# A helical minibinder for a STAS/SEC14 domain

The target was a STAS/SEC14 domain-containing protein from Cytophagales, possibly a single domain of a longer chain.

Target sequence: MKTYLRNEFITIQYTTEQKIIQLTWTGFVDSDLLRNGLDKAIELARRYQLQFWVMDQRLRRVLRPSDAEWIITDWFPRFQEIDPKSKVAILLPEDTFGEYNTRKNLQEIEKRYAKVMPYQYFHTLKQAQYWFEKS

Starting binder: SDEIDKEILKEVEKIFKIFREFSEEGGLTSEEFEEFKEEFVEAVENLLEGASPEFKEKVRKLIPEIIEEVEQ

The predicted pose of the binder on its target:
């Protein structure tokens, strides 16, 4: 995989051959770096027609409420417009509070929007890649 | 059972630690902090679902103490 962006909190990697974009989240992610990283991920996915998203949140801690709200209300609608065939694999935070945070945010997305792209939770990257191959 | 309560305690202590750390380091506004407190309580209550009644009561008494500690 090629590295597109790397800072203290977000790493974005991709492969055009398999149409995968992978975001790795670490720690208590800074608001500016988070939002910039997520916007650049959309730009990258549009440019290379990346279809399969990995949200690797295993080392992520909780998100600020304002950042979670921004993701749900601003970023997510723009993300979902990219490709109706997109799939999202989520590697849940190992941190119990972080896991609750992620699940709650996905539940809020499902409540707010009539249609949501396919997503599933996985423990390992290998399981997520298998799920993508069934596409 | 005592074994279930002990497993839940480990996870509760992790949530307490994270709440303290993020409250200190996260740079939250007053409004964000109010929302974060609500999410903290919800996360703890979610873990307690399988706990004994007596253990639930013990943990529930700690929640406001942890919040007060952070607010000072």
């Amino acid at each position: 995989m090629k590295t597109y962006l790397r800072n203290e909190f977000i790493t974005i990697q991709y492969t055009t051959e398999q149409k995968i974009i992978q975001l790795t989240w670490t720690g208590f992610v800074d608001s500016d770096l988070l939002r910039n990283g997520l916007d650049k991920a959309i730009e990258l996915a549009r440019r290379y027609q990346l279809q399969f998203w990995v949200m690797d949140q295993r080392l992520r801690r909780v998100l600020r409420p304002s950042d979670a709200e921004w993701i749900i209300t601003d970023w997510f609608p723009r993300f979902q417009e990219i490709d109706p065939k997109s799939k999202v694999a989520i590697l849940l935070p190992e941190d119990t509070f972080g896991e609750y945070n992620t699940r709650k945010n996905l539940q809020e997305i499902e409540k707010r929007y009539a249609k949501v792209m396919p997503y599933q939770y996985f423990h390992t990257l290998k399981q997520a890649q298998y799920w993508f191959e069934k596409s | 059972s005592d074994e279930i309560d002990k497993e839940i305690l480990k996870e509760v202590e992790k949530i307490f630690k994270i709440f303290r750390e993020f409250s200190e380091e996260g740079g939250l506004t007053s409004e964000e902090f109010e929302e974060f407190k609500e999410e903290f309580v919800e996360a703890v209550e979610n873990l307690l679902e399988g706990a004994s009644p007596e253990f639930k009561e013990k943990v529930r008494k700690l929640i406001p103490e942890i919040i007060e500690e952070v607010e000072q």

The target's site combined loop residues (Phe28, Arg61 to Arg64, Asp95) with helical ones (Pro65, Ser66, Thr96, Phe97, Tyr100, Asn101, Lys104). The 72-residue binder covered it with two helices and their connecting loop. All structures and binding outcomes here were computed, with no measured affinities behind them.

## The binder's loop and flanking helices

Round 1 introduced E25K/F36I, and the modelled interaction got much stronger. Lys25 rested on the target's Phe28, which the glutamate had only grazed. Position 36 left the target's Val62 and Phe97 for Pro65, and the binder's Gly27 backbone gained a hydrogen bond to target Arg64. Neither mutation could be credited alone, and both entered the current lead.

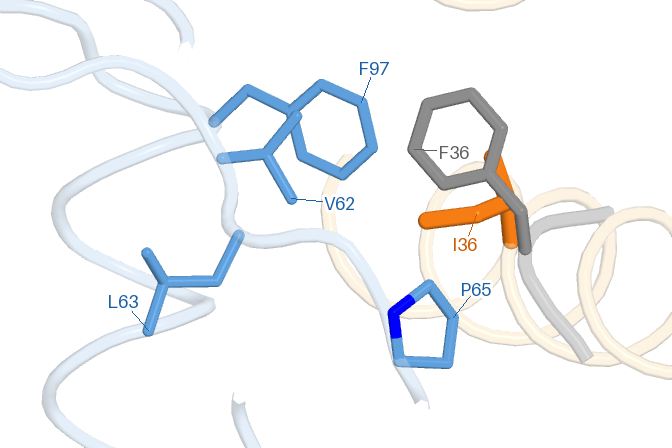
F36I near the target's Val62, Pro65 and Phe97, with the old side chain gray, the new one orange and target residues blue. Dashes in these pictures mark polar contacts in a single prediction; the description keeps to bonds found in a majority of the models.

In round 2, L28Y was predicted to weaken binding greatly. The binder's Leu28 had lain against target Arg64, whereas tyrosine hardly reached it, and Glu32 lost its hydrogen bond to the target's Ser66 backbone. The larger, flat ring probably fitted this loop poorly.

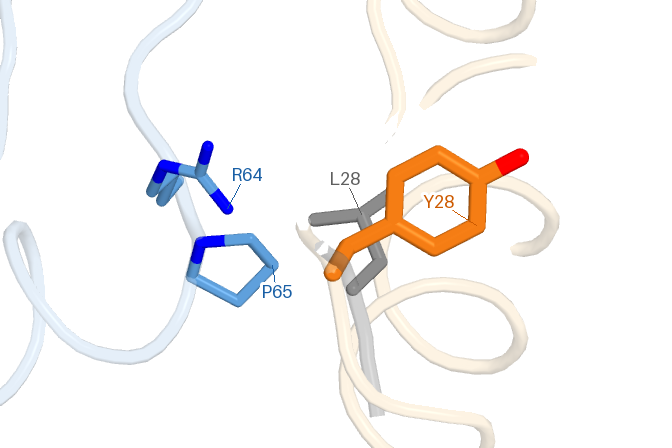
L28Y beside the target's Arg64 and Pro65.

Round 3, E11A/I36A, was predicted to destabilize the complex severely. The alanines removed side chains that had hydrogen-bonded to the target's Thr96 and covered its Pro65. The binder could no longer be placed reliably, so there were no new contacts to interpret.

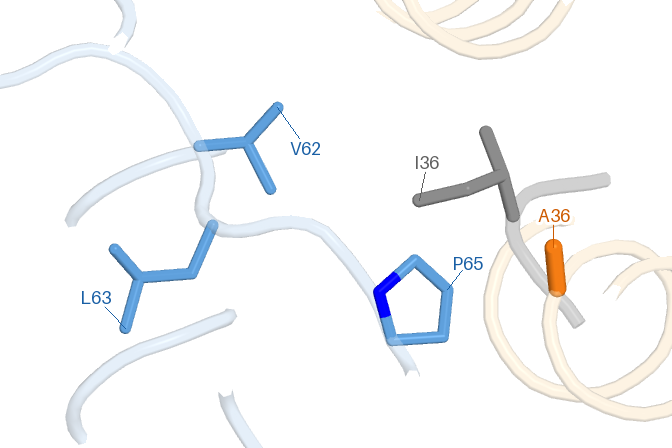
I36A with the target's Val62, Leu63 and Pro65.

With E32W/E42L in round 4, predicted binding was essentially unchanged, and the current lead stayed. Trp32 traded polar bonds to the target's Arg64 and Ser66 for packing on Phe28 and Arg64. Leu42 gave up bonds to target Tyr100 and Lys104. New salt bridges from the binder's Glu21 and Glu31 may have helped compensate.

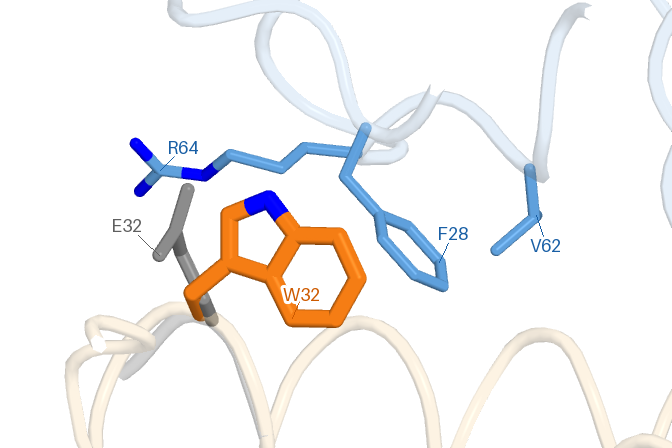
E32W near the target's Phe28, Val62 and Arg64, with the old binder overlaid on the new pose.

## The helical faces over the target's aromatic rings

Round 5 paired I18L/E35I, and the modelled interaction became far weaker. Ile18 had nestled among the target's Phe28, Arg61, Asp95 and Phe97, but Leu18 met only Thr96 as the binder shifted. Ile35 spread beyond target Pro65 to Phe28, Val62 and Arg64, apparently without making up the loss.

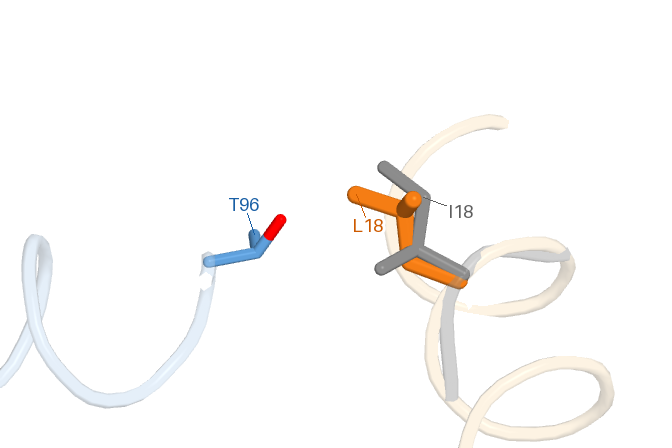
I18L beside the target's Thr96, with the old binder overlaid on the new pose.

N46L, in round 6, was predicted to strengthen binding and joined the current lead. Asn46 had touched the target's Tyr100, while leucine found no consistent partner in this model. Elsewhere, the binder's Phe19 reached target Phe97 and its Lys14 reached Asp95, though other contacts disappeared. The benefit may have been indirect, perhaps because leucine favors a helix more than asparagine does.

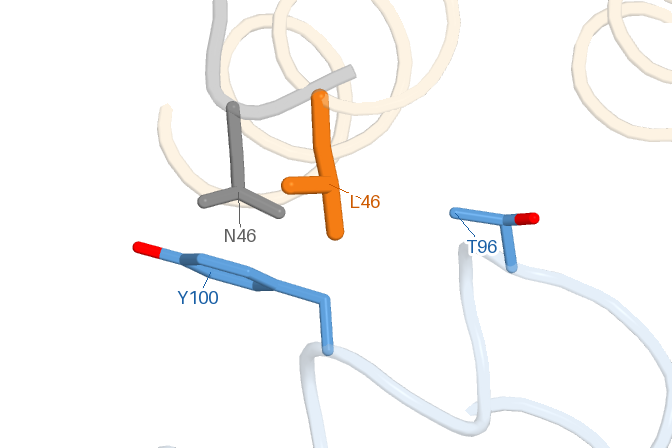
N46L with the target's Thr96 and Tyr100.

Round 7 tried F22W, which was predicted to diminish binding sharply. Both rings contacted the target's Phe28, Val62, Leu63 and Arg64, so those contacts did not explain the drop. The bulkier indole may have sat less comfortably among the same partners.

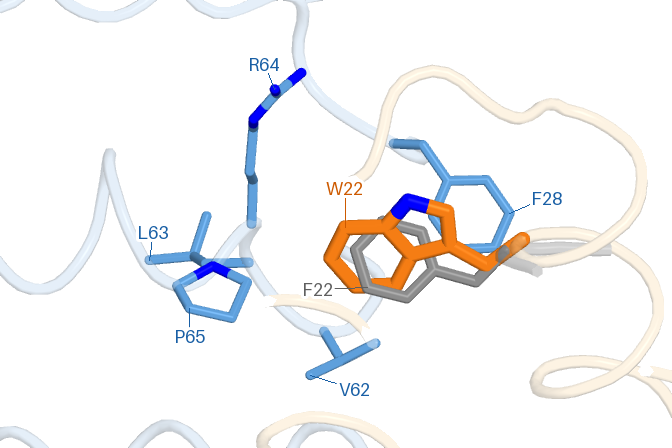
F22W among the target's Phe28, Val62, Leu63 and Arg64.

In round 8, E35I/E42Q was predicted to stabilize the complex, and both mutations were carried forward. Position 35 stayed on the target's Pro65 and position 42 on its Tyr100. Isoleucine plausibly suited the nonpolar proline ring better, although glutamine could also have contributed. In hindsight, this made I18L the likelier liability in round 5.

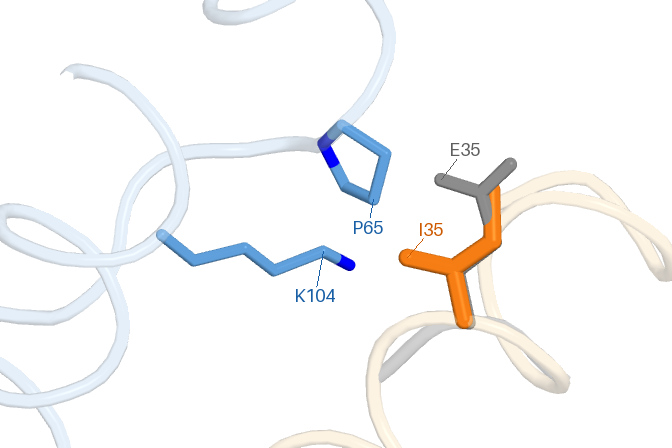
E35I near the target's Pro65 and Lys104.

After A43L in round 9, the modelled interaction got much weaker. Ala43 had fitted against the target's Thr96 and Phe97, whereas leucine met Tyr100 and the binder moved. There was probably too little room for the longer side chain.

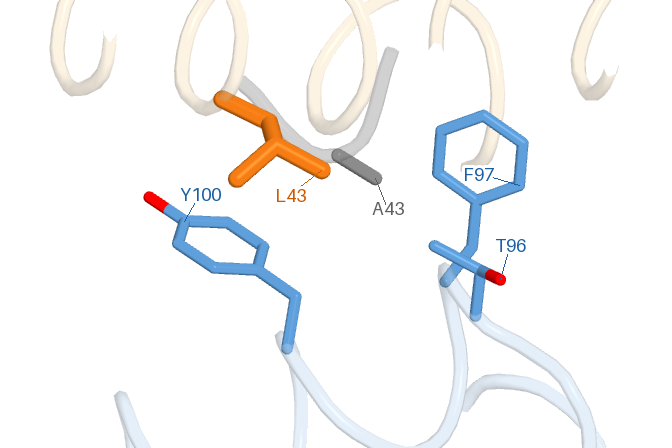
A43L with the target's Thr96, Phe97 and Tyr100.

Round 10 brought E32L/E39I, predicted to weaken binding by a wide margin. The glutamates had formed salt bridges to the target's Arg64 and Lys104 and hydrogen bonds to Ser66 and Asn101. In a shifted pose, Leu32 lay on target Phe28, and Ile39 on Val62, Phe97, Tyr100 and Asn101. Nonpolar packing seemed a poor substitute for those polar bonds.

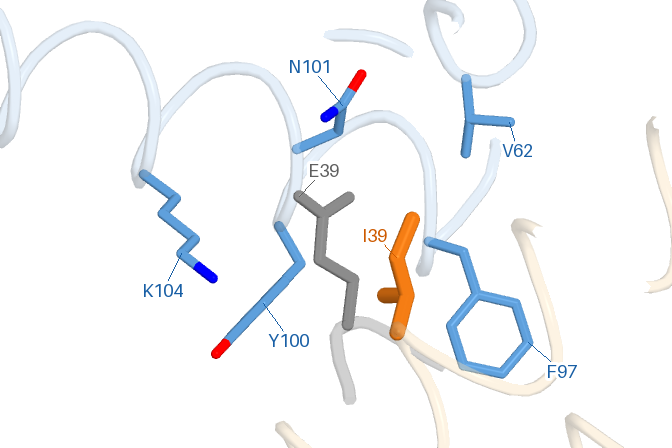
E39I among the target's Val62, Phe97, Tyr100, Asn101 and Lys104.

I18V/L46R, in round 11, was predicted to destabilize the complex greatly. The shorter Val18 lost target Asp95 but kept its other partners. Leu46, which by now rested on target Tyr100, became a positive charge near target Arg103. Looser packing, repulsion or both could have been responsible.

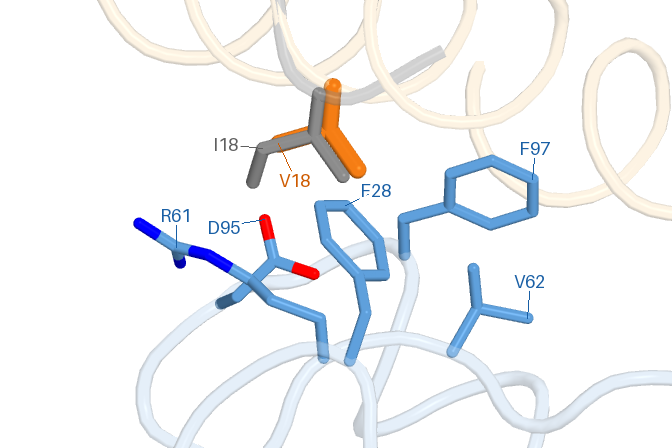
I18V near the target's Phe28, Arg61, Asp95 and Phe97.

Round 12, F19Y, left predicted binding about level and was not adopted. Either ring lay against the target's Phe97, and the added hydroxyl appeared to contribute little.

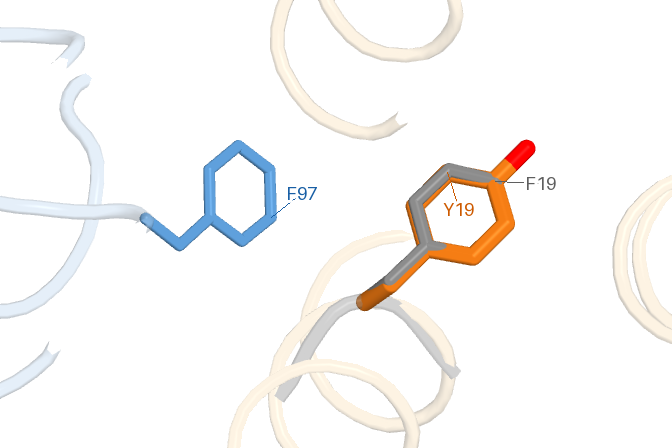
F19Y beside the target's Phe97.

## Around the target's loops

In round 13, F22L/L28E made the modelled interaction far weaker. Position 22 left the target's Phe28 and Val62 to Arg64 for Phe97. The binder's Glu28 merely brushed target Arg61, whereas leucine had leaned on Arg64. The pose shifted, suggesting that the hold on these loops had loosened.

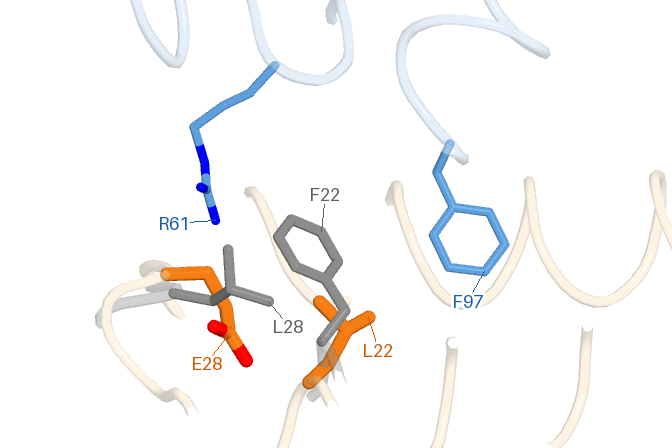
F22L/L28E near the target's Arg61 and Phe97, with the old binder overlaid on the new pose.

Round 14 combined F22I/Q42Y and was predicted to diminish binding severely. Ile22 also left the target's loops for Phe97, while position 42 moved from target Tyr100 to Pro65 as the binder shifted. The repeated pattern implicated the loss of Phe22, though neither round isolated it.

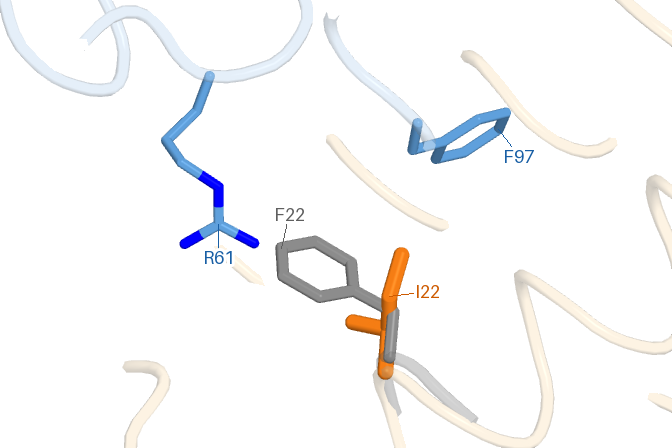
F22I near the target's Arg61 and Phe97, with the old binder overlaid on the new pose.

With I18L/E39I in round 15, the modelled interaction weakened drastically, and no trustworthy pose emerged. Ile18 had bridged the target's loops and Phe97, and Glu39 had bonded to target Asn101 and Lys104. Both mutations had appeared in unfavorable pairs before, but their separate costs remained unknown.

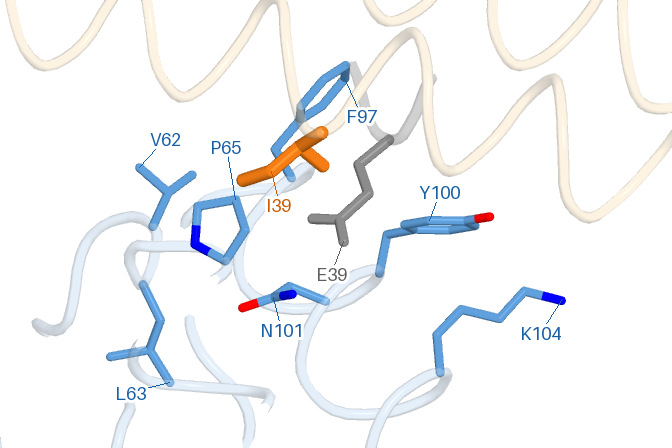
E39I with the target's Phe97, Tyr100, Asn101 and Lys104.

Round 16, G27D/I36V, was predicted to destabilize the complex substantially. The binder docked differently, with Asp27 pairing with target Arg61 in place of glycine's backbone bond to Arg64. Position 36 exchanged target Pro65 for Phe28, Val62 and Phe97. Glycine may have allowed a turn that aspartate disfavored, although the smaller valine could also have mattered.

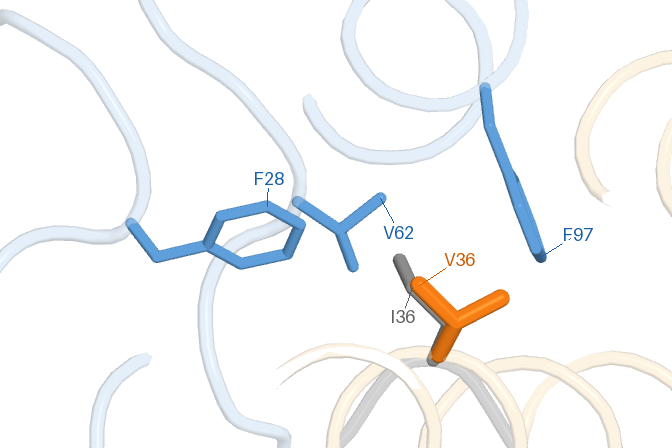
I36V near the target's Phe28, Val62 and Phe97, with the old binder overlaid on the new pose.

E21T, in round 17, was predicted to weaken binding greatly. Glu21 had rested against the target's Phe28, but threonine kept no stable contact and the pose shifted. Its shorter reach or lower helix propensity may have been the cause.

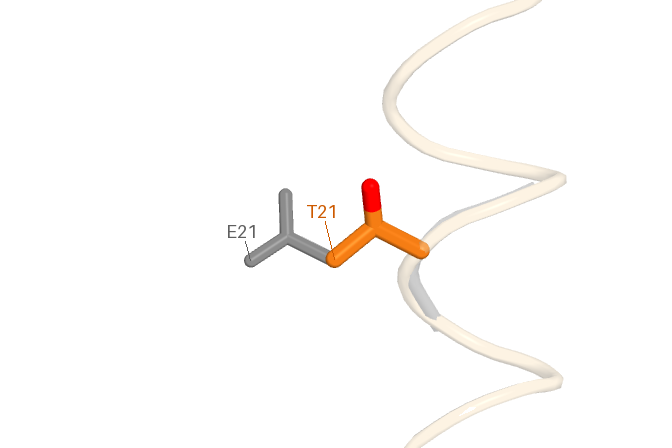
E21T with the old binder overlaid on the new pose and no target residue close enough to draw.

## The interface as a whole

The best design was the lead from round 8, carrying E25K/E35I/F36I/E42Q/N46L. It had a confidently modelled interface and was predicted to bind far more strongly than the starting binder.

Final binder: SDEIDKEILKEVEKIFKIFREFSEKGGLTSEEFEIIKEEFVQAVELLLEGASPEFKEKVRKLIPEIIEEVEQ

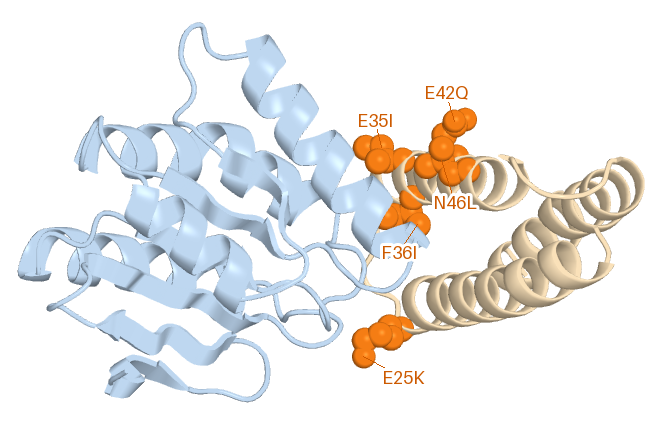
The final complex, with the target pale blue, the binder pale orange and side chains that differ from the start as orange spheres.

The predictions favored a closely fitted nonpolar center. On the binder's first helix, that meant Ile18 between the target's loops and Phe97, and Phe22 against target Phe28 and Val62 to Arg64. Position 19 accepted phenylalanine or tyrosine. In the binder's loop, Gly27 and Leu28 held target Arg64. On the second helix, Ile35 and Ile36 covered target Pro65, the small Ala43 fitted against Thr96 and Phe97, and Leu46 lay on Tyr100.

Around this center, the models favored long polar side chains: Glu21 and Lys25 on target Phe28, Glu32 bonding to Arg64 and Ser66, Glu39 to Asn101 and Lys104, and Gln42 resting on Tyr100. Many of these preferences came from paired mutations, and Glu32 was once replaced without a clear penalty.

The predictions argued most directly against extra bulk at binder positions 22, 28 and 43, and against threonine at 21. More tentatively, they disfavored an aliphatic residue at 22, reshaping Ile18, shrinking Ile36, replacing Gly27, making Glu39 nonpolar, and placing a positive charge near the target's Arg103.